# Minibinder design against a bacterial S23 ribosomal protein

Target sequence: MKTDYKKTITYIQSKEIYQLTKEFTAKYLHPIKDSRLKDHMNSSARSMKQNLAEGAARIGLKDYIEFISFSRASGEELLEDYKDLAGDWNIKIVRSPFSSLPSSPSLPSFLNYMIDLTTRTNYLLDQQRRSLEKIFIEKGGFSENLAKKRREFRKY

Starting binder: MTKEELKKELDAVLYNIAKNDPEVFELYKEAKRENSKLKTVILLQMHATSEQAERGYKLLDEIDNA

The two are predicted to dock like this:
Amino acid sequence: MKTDYKKTITYIQSKEIYQLTKEFTAKYLHPIKDSRLKDHMNSSARSMKQNLAEGAARIGLKDYIEFISFSRASGEELLEDYKDLAGDWNIKIVRSPFSSLPSSPSLPSFLNYMIDLTTRTNYLLDQQRRSLEKIFIEKGGFSENLAKKRREFRKY
Amino acid sequence: MTKEELKKELDAVLYNIAKNDPEVFELYKEAKRENSKLKTVILLQMHATSEQAERGYKLLDEIDNA
């Protein structure tokens, strides 16, 4: 059963994260002094989305699960960068009340929206991965090989 | 919560995801009839709001650990 990955909640949210991260870094990060951080944040956000597209292009469930894991890892890197900026700028991290970013947001509102959205998306990615892994193992196919890859991944 | 209480809560979440679209409701009925985790994940990934998906996944995890 192949689904259109572009309609999944994790892809939709990763696409929003990518678009808004480009806007955030362009507006608030200095193009020279912060160029490495800007590039890293934009690349991490892009990787969240692109890994889901790559995984969906794969035929097997095992490969799809693996690319979801890569997407979540990129999302955790991005989340750490946003949280570091909150600390650097003395902006209190609070739950965002918004279901979508309002027009002309303040910096604290934008930053907290991105922290909230990225946190929730990373949670959904991890839960999607865990659920699909359980389905894969329950089908009796690749339990030894999958467990081995998971142990190798978790060493770090 | 007991495992049965968690399953009832999950069913309520899935019903609310599916109740307003006949095609999605058919998927919900199939998922329930077949006890299909895969079709449950499809409901959460493709037809839920972010909040519904978060709730549904939390319940799935708690059921597995109950």
């Amino acid at each position: 059963m192949k689904t259109d990955y572009k309609k999944t909640i994790t892809y939709i949210q990763s696409k929003e994260i990518y678009q808004l991260t480009k806007e955030f870094t362009a507006k608030y990060l200095h193009p020279i002094k912060d160029s490495r951080l800007k590039d890293h944040m934009n690349s991490s956000a892009r990787s969240m989305k692109q890994n889901l597209a790559e995984g969906a292009a794969r035929i097997g469930l095992k490969d799809y699960i693996e690319f979801i894991s890569f997407s979540r890892a990129s999302g955790e890197e991005l989340l750490e960068d946003y949280k570091d900026l909150a600390g650097d700028w003395n902006i209190k991290i609070v739950r965002s009340p918004f279901s979508s970013l309002p027009s002309s947001p303040s910096l604290p509102s934008f930053l907290n929206y991105m922290i909230d959205l990225t946190t929730r998306t990373n949670y959904l990615l991890d839960q999607q991965r865990r659920s699909l892994e359980k389905i894969f193992i329950e089908k009796g196919g690749f339990s030894e090989n999958l467990a081995k890859k998971r142990r190798e991944f978790r060493k770090y | 919560m007991t495992k049965e209480e968690l399953k009832k809560e999950l069913d309520a979440v899935l019903y609310n995801i599916a109740k307003n679209d006949p095609e999605v409701f058919e998927l919900y009925k199939e998922a329930k009839r077949e006890n299909s985790k895969l079709k449950t994940v499809i409901l959460l990934q493709m037809h839920a709001t972010s909040e519904q998906a978060e709730r549904g996944y939390k319940l799935l995890d708690e059921i597995d650990n109950a």

All structures and binding outcomes here were computed, with no experiment behind them.

## Glu54Asp/Lys58Ala

The Glu54Asp/Lys58Ala variant was predicted to bind far less tightly than the starting binder, the initial working design. It had no reliable pose. In binder helix 4, Glu54 had packed against target Arg120, Tyr123 and Leu124 and formed a salt bridge with Arg120, while Lys58 only grazed Tyr123. Aspartate may have been too short to do both jobs.

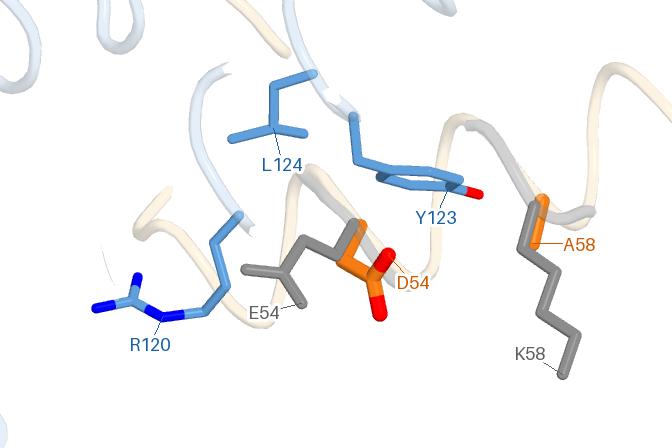
Glu54Asp/Lys58Ala is shown near Arg120, Tyr123 and Leu124, with old side chains gray, new ones orange and target residues blue. Only one of the repeated predictions is pictured each time, with dashes for its possible hydrogen bonds; some don't hold up in repeat predictions, and the text doesn't count them.

## Leu38Ile/Val41Thr/Met46Leu/Ser50Asp

The binder was altered by Leu38Ile/Val41Thr/Met46Leu/Ser50Asp, and its predicted grip loosened greatly. In helix 3, Leu38 and, more lightly, Val41 had touched target Ile135, while Met46 lay against target Thr3 and Lys7. Ser50 had hydrogen-bonded to target Gln13 and Arg120. Without a dependable pose, no single replacement could be blamed.

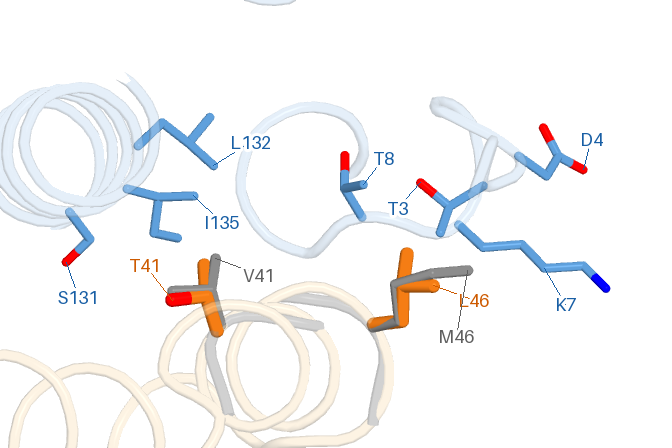
Met46Leu/Val41Thr is overlaid on the earlier pose near target Thr3, Lys7 and Ile135.

## Ala53Glu/Asp64Glu

Relative to the working design, Ala53Glu/Asp64Glu was predicted to bind far worse. No placement was convincing. Ala53 had brushed target Ile9 and Leu124, a hydrophobic spot that may not accommodate a larger, charged residue. Asp64 had formed a salt bridge with target Lys134.

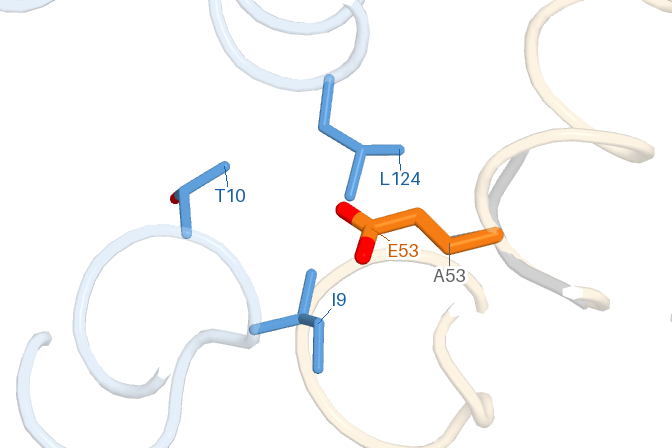
Ala53Glu is overlaid on the earlier pose near target Ile9 and Leu124.

## Ile42Lys/Gln45Asn/Met46Phe

For Ile42Lys/Gln45Asn/Met46Phe, computed affinity declined steeply, and the pose was uncertain. Ile42 and Met46 had both rested on target Thr3. Gln45 had packed against target Thr8 and Gln128 and hydrogen-bonded to Thr10, with a backbone-to-backbone bond to Ile9. The shorter asparagine perhaps could not span this site.

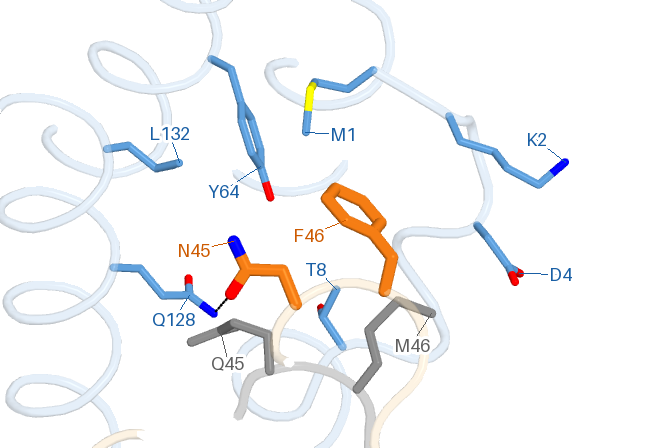
Gln45Asn/Met46Phe is shown near target Asp4, Thr8 and Gln128.

## Tyr57Phe/Asp64Glu

With Tyr57Phe/Asp64Glu, the binder's modelled hold weakened. Phe57 kept tyrosine's packing against target Leu124, Gln127 and Gln128. Glu64 still touched target Lys134 but lost the salt bridge and sat near target Glu138, a possible source of repulsion. Binder Gln45 also lost its bond to target Thr10.

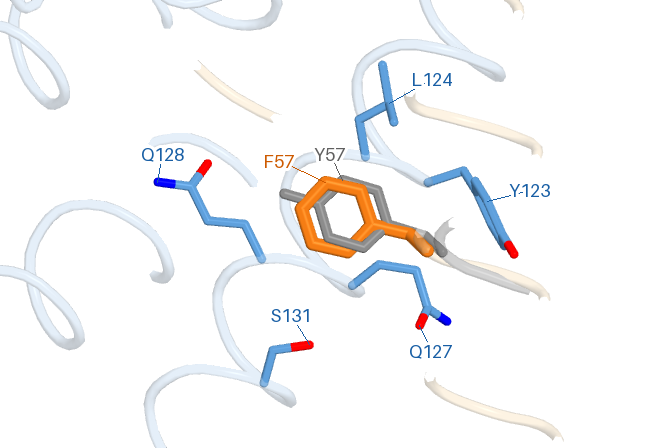
Tyr57Phe is shown near target Leu124, Gln127 and Gln128.

## Gln45His/Ser50Tyr

The Gln45His/Ser50Tyr variant's predicted engagement with the target faded sharply. His45 hydrogen-bonded to target Tyr64 and Gln128 instead of Ile9 and Thr10. Tyr50 gave up serine's hydrogen bonds and packed against target Arg120 and Leu124. Binder Glu54 lost both of those partners, suggesting that the ring had crowded it out.

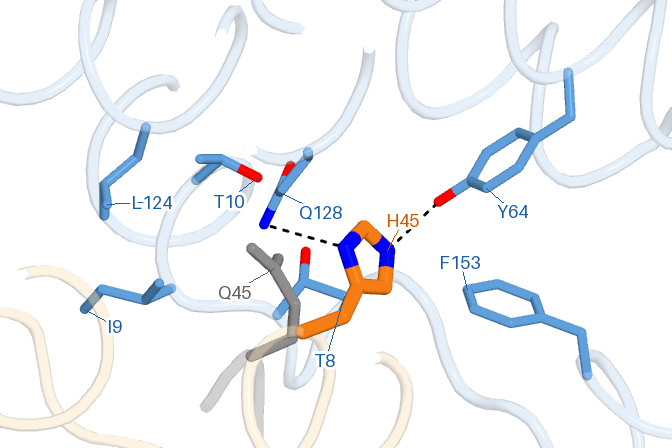
Gln45His is shown near target Thr8, Thr10, Tyr64 and Gln128.

## Val41Ser/Met46Asp/Ser50His

The Val41Ser/Met46Asp/Ser50His variant was expected to bind much less tightly than the working design. The replacements removed hydrophobic side chains near target Ile135 and Thr3 and put a ring where serine had bonded to target Gln13 and Arg120. No trustworthy pose emerged to distinguish their effects.

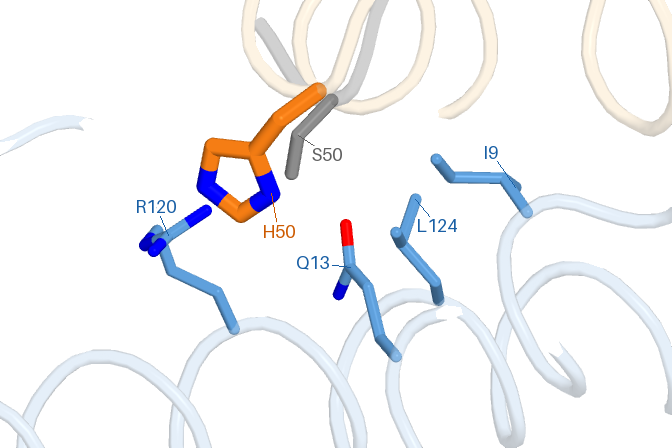
Ser50His is overlaid on the earlier pose near target Gln13 and Arg120.

## Leu38Met/Met46Gln

The binder was altered by Leu38Met/Met46Gln, which tightened its predicted grip. Met38 kept the contact with target Ile135 and also reached Met1 and Leu132. Gln46 packed against target Lys7 and Thr8 rather than Thr3 and Lys7. Wider hydrophobic contact or an amide among polar neighbors could have helped. This variant became the working design.

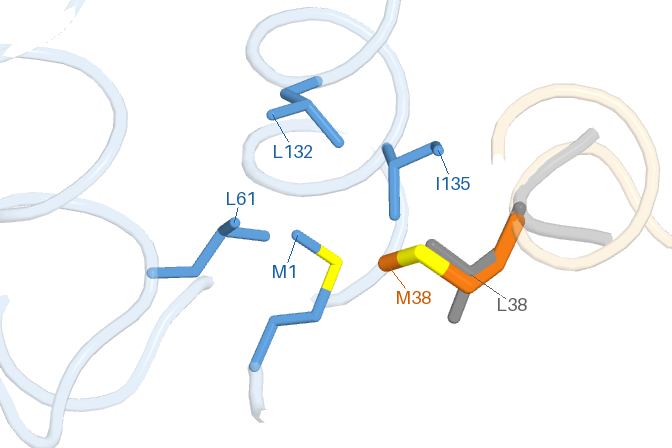
Leu38Met is shown near target Met1, Leu132 and Ile135.

## Met38Leu/Ser50Gln/Leu60Lys

Relative to the working design, Met38Leu/Ser50Gln/Leu60Lys was predicted to bind better. Gln50 kept serine's hydrogen bonds to target Gln13 and Arg120 and added packing against both. Lys60 hydrogen-bonded to target Ser131, which leucine had only skimmed. These gains apparently outweighed the return to Leu38, which touched only target Ile135, and the loss of binder Asp64's salt bridge. All three replacements were carried forward.

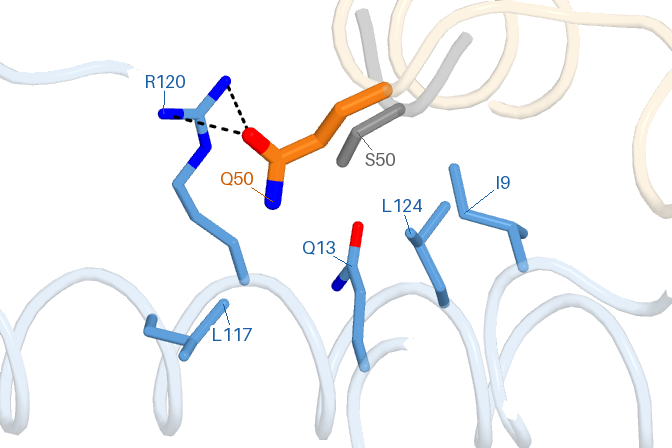
Ser50Gln is shown near target Gln13 and Arg120.

## Asn20Asp/Lys29Glu/Lys37Glu/Ile42Gln

For Asn20Asp/Lys29Glu/Lys37Glu/Ile42Gln, computed affinity improved. Lys37, in helix 3, had paired with target Glu138. Glu37 formed a salt bridge with target Lys134 instead and still packed against Ile135, although it lay near Glu138's like charge. Positions 20, 29 and 42 made no steady target contact before or after. The new pairing was a plausible cause, but this step did not isolate it. All four replacements joined the working design.

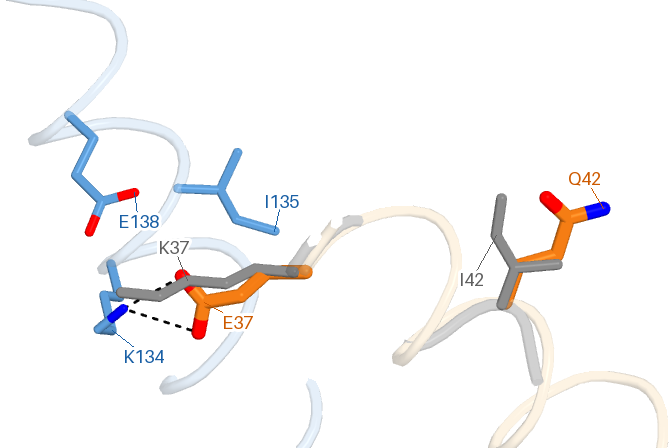
Lys37Glu/Ile42Gln is shown with target Lys134, Ile135 and Glu138.

## Ala48Phe/Glu54Trp

With Ala48Phe/Glu54Trp, the predicted hold loosened drastically, leaving no credible pose. Ala48, in a binder loop, had lightly touched target Ile9. Both new rings may have been too bulky, and tryptophan could not reproduce Glu54's salt bridge with target Arg120.

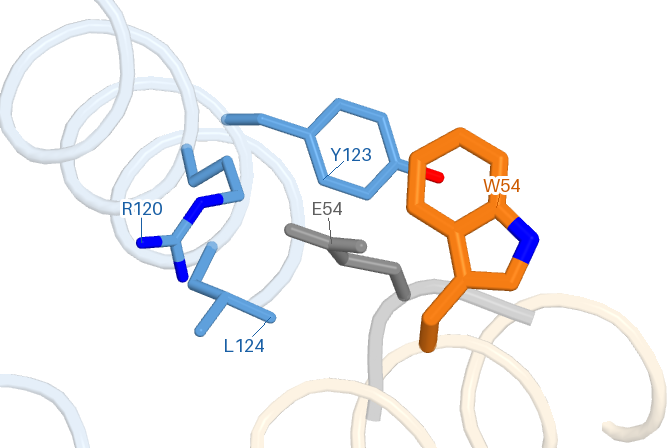
Glu54Trp is shown near target Arg120, Tyr123 and Leu124.

## Gln50Ala/Tyr57Phe

The Gln50Ala/Tyr57Phe variant's modelled engagement fell steeply. Ala50 only grazed target Ile9 and Gln13, losing glutamine's hydrogen bonds to Gln13 and Arg120. Phe57 stayed against target Leu124 and Gln127 but left Gln128. Removing the amide and the hydroxyl probably left these polar target residues less well matched.

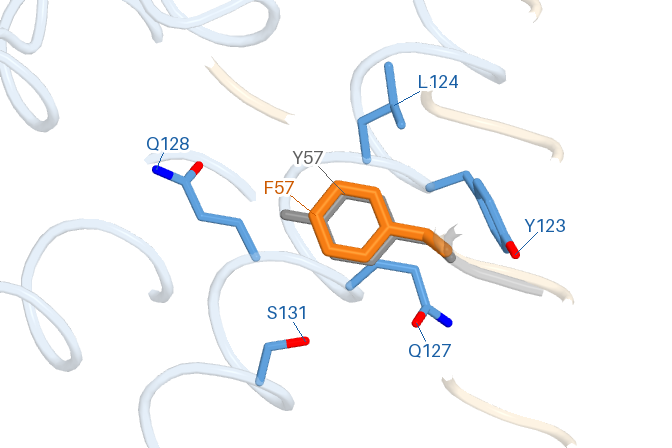
Tyr57Phe is shown near target Leu124, Gln127 and Gln128.

## Gln45Ile/Glu51Gln/Glu54Ile

The Gln45Ile/Glu51Gln/Glu54Ile variant was expected to bind far more weakly than the working design. Both isoleucines preserved the earlier packing, and Ile45 kept the backbone bond to target Ile9. However, the hydrogen bond to target Thr10 disappeared, as did the salt bridges from binder Glu51 and Glu54 to target Arg120. Packing alone seemed insufficient here.

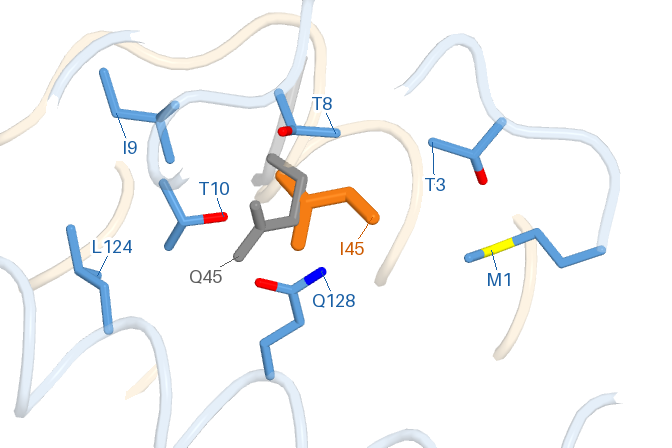
Gln45Ile is shown near target Thr8, Ile9, Thr10 and Gln128.

## Glu54Trp/Tyr57Gln

The binder was altered by Glu54Trp/Tyr57Gln, and its computed grip slackened greatly. Trp54 packed against target Phe98, Arg120 and Tyr123 but lacked the salt bridge and the Leu124 contact. Gln57 made a backbone hydrogen bond with target Tyr123 but lost Gln128. Binder Gln45 also parted from target Thr8 and Thr10, so the disturbance apparently reached helix 3.

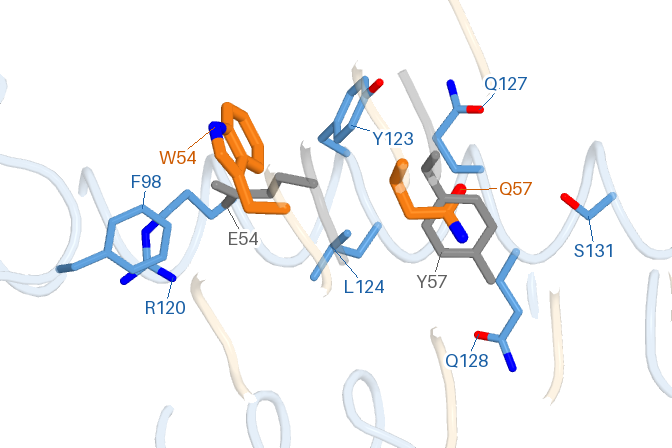
Tyr57Gln/Glu54Trp is shown near target Phe98, Arg120, Tyr123 and Gln127.

## Gln45Asn/Glu54Arg

Relative to the working design, Gln45Asn/Glu54Arg was predicted to bind much worse. Asn45 retained target Ile9 and Gln128 but no longer reached Thr8 or Thr10. Arg54 packed only against target Tyr123, presumably repelled by Arg120. Binder Glu51 lost its salt bridge with that arginine too.

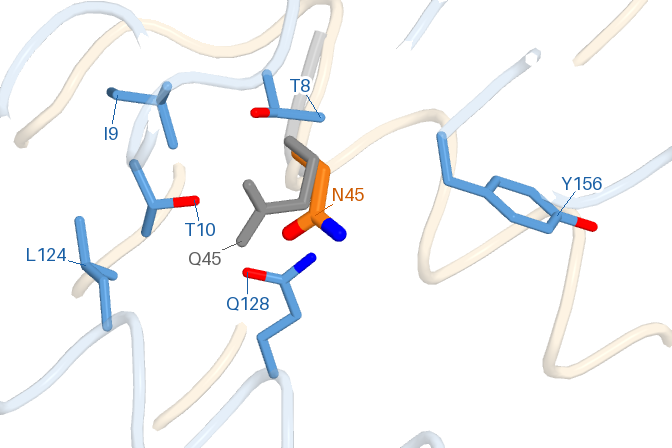
Gln45Asn is shown near target Thr8, Ile9, Thr10 and Gln128.

## Gln46Tyr/Gln50Trp/Ala53Met

For Gln46Tyr/Gln50Trp/Ala53Met, predicted affinity dropped sharply. The binder took a different pose, with Tyr46 away from target Lys7 and Thr8. Trp50 lay against a target patch including Val94, Arg95 and Asp116, and Met53 against target Arg120 and Tyr123. The larger side chains probably did not fit the original site.

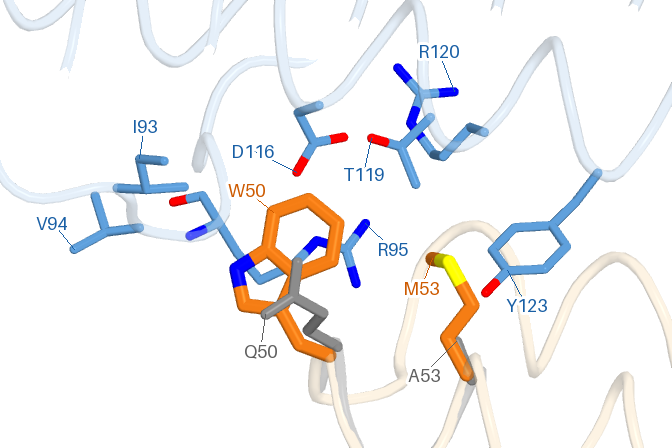
Gln50Trp/Ala53Met is shown near target Val94, Arg95, Arg120 and Tyr123, with the old binder overlaid on the new pose.

## Glu37Asp/Leu44Glu/Gln50Glu/Tyr57Phe

With Glu37Asp/Leu44Glu/Gln50Glu/Tyr57Phe, the modelled hold loosened greatly. Asp37 lost the salt bridge with target Lys134 but remained near Glu138. Glu44 lost leucine's light contact with target Ile9, and Phe57 left target Gln128. Glu50 still hydrogen-bonded to target Gln13 and formed a salt bridge with Arg120, but binder Glu51 lost its own, perhaps through competition. Binder Gln45 also detached from target Thr8 and Thr10.

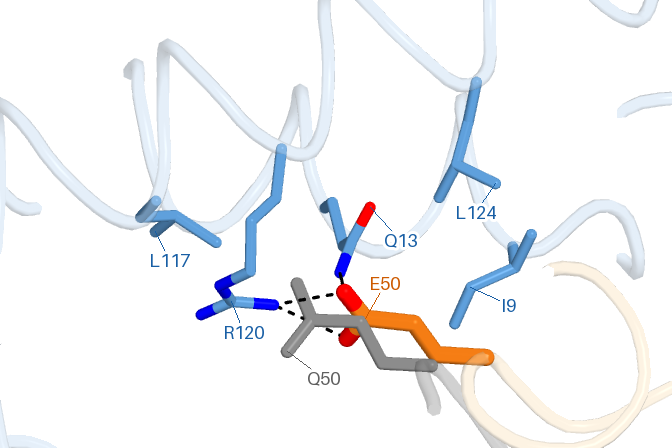
Gln50Glu is shown near target Ile9, Gln13, Arg120 and Leu124.

## The final design

The best design carried Asn20Asp/Lys29Glu/Lys37Glu/Ile42Gln/Met46Gln/Ser50Gln/Leu60Lys. It was predicted to bind far better than the starting binder, with a confidently modelled interface.

Final binder: MTKEELKKELDAVLYNIAKDDPEVFELYEEAKRENSELKTVQLLQQHATQEQAERGYKLKDEIDNA

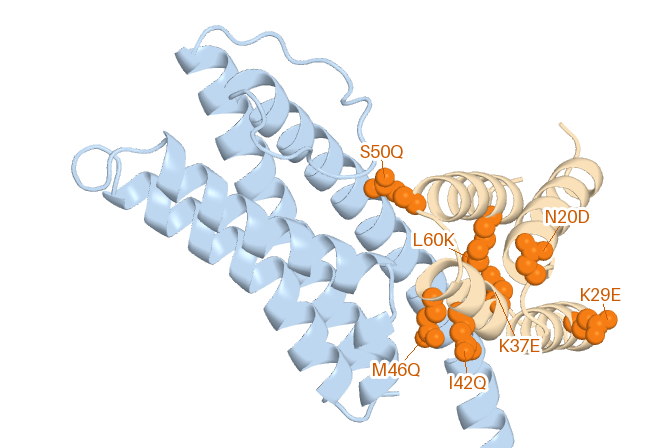
The final complex is shown with the target pale blue, the binder pale orange and side chains differing from the start as orange spheres.

## What the predictions favor

Binder helices 3 and 4 carried the interface. Around target Arg120, the predictions favored glutamates at binder positions 51 and 54 and a neutral amide, Gln50, that also reached target Gln13. Along target Lys7 to Thr10, they favored Gln45 and Gln46. Binder Tyr57 covered target Leu124, Gln127 and Gln128, and a hydrophobic leucine or methionine at position 38 suited target Ile135. Binder Glu37, Lys60 and Asp61 supplied polar partners for target Lys134, Ser131 and Arg130, respectively.

The predictions disfavored every variant that replaced binder Gln45, Glu54 or Tyr57, put a ring, an acid or alanine at position 50, or enlarged Ala53. Because replacements always came in groups, these preferences remain inferences. Overall, they pointed to long polar side chains that could both pack and bond, and away from extra bulk or a positive charge beside target Arg120.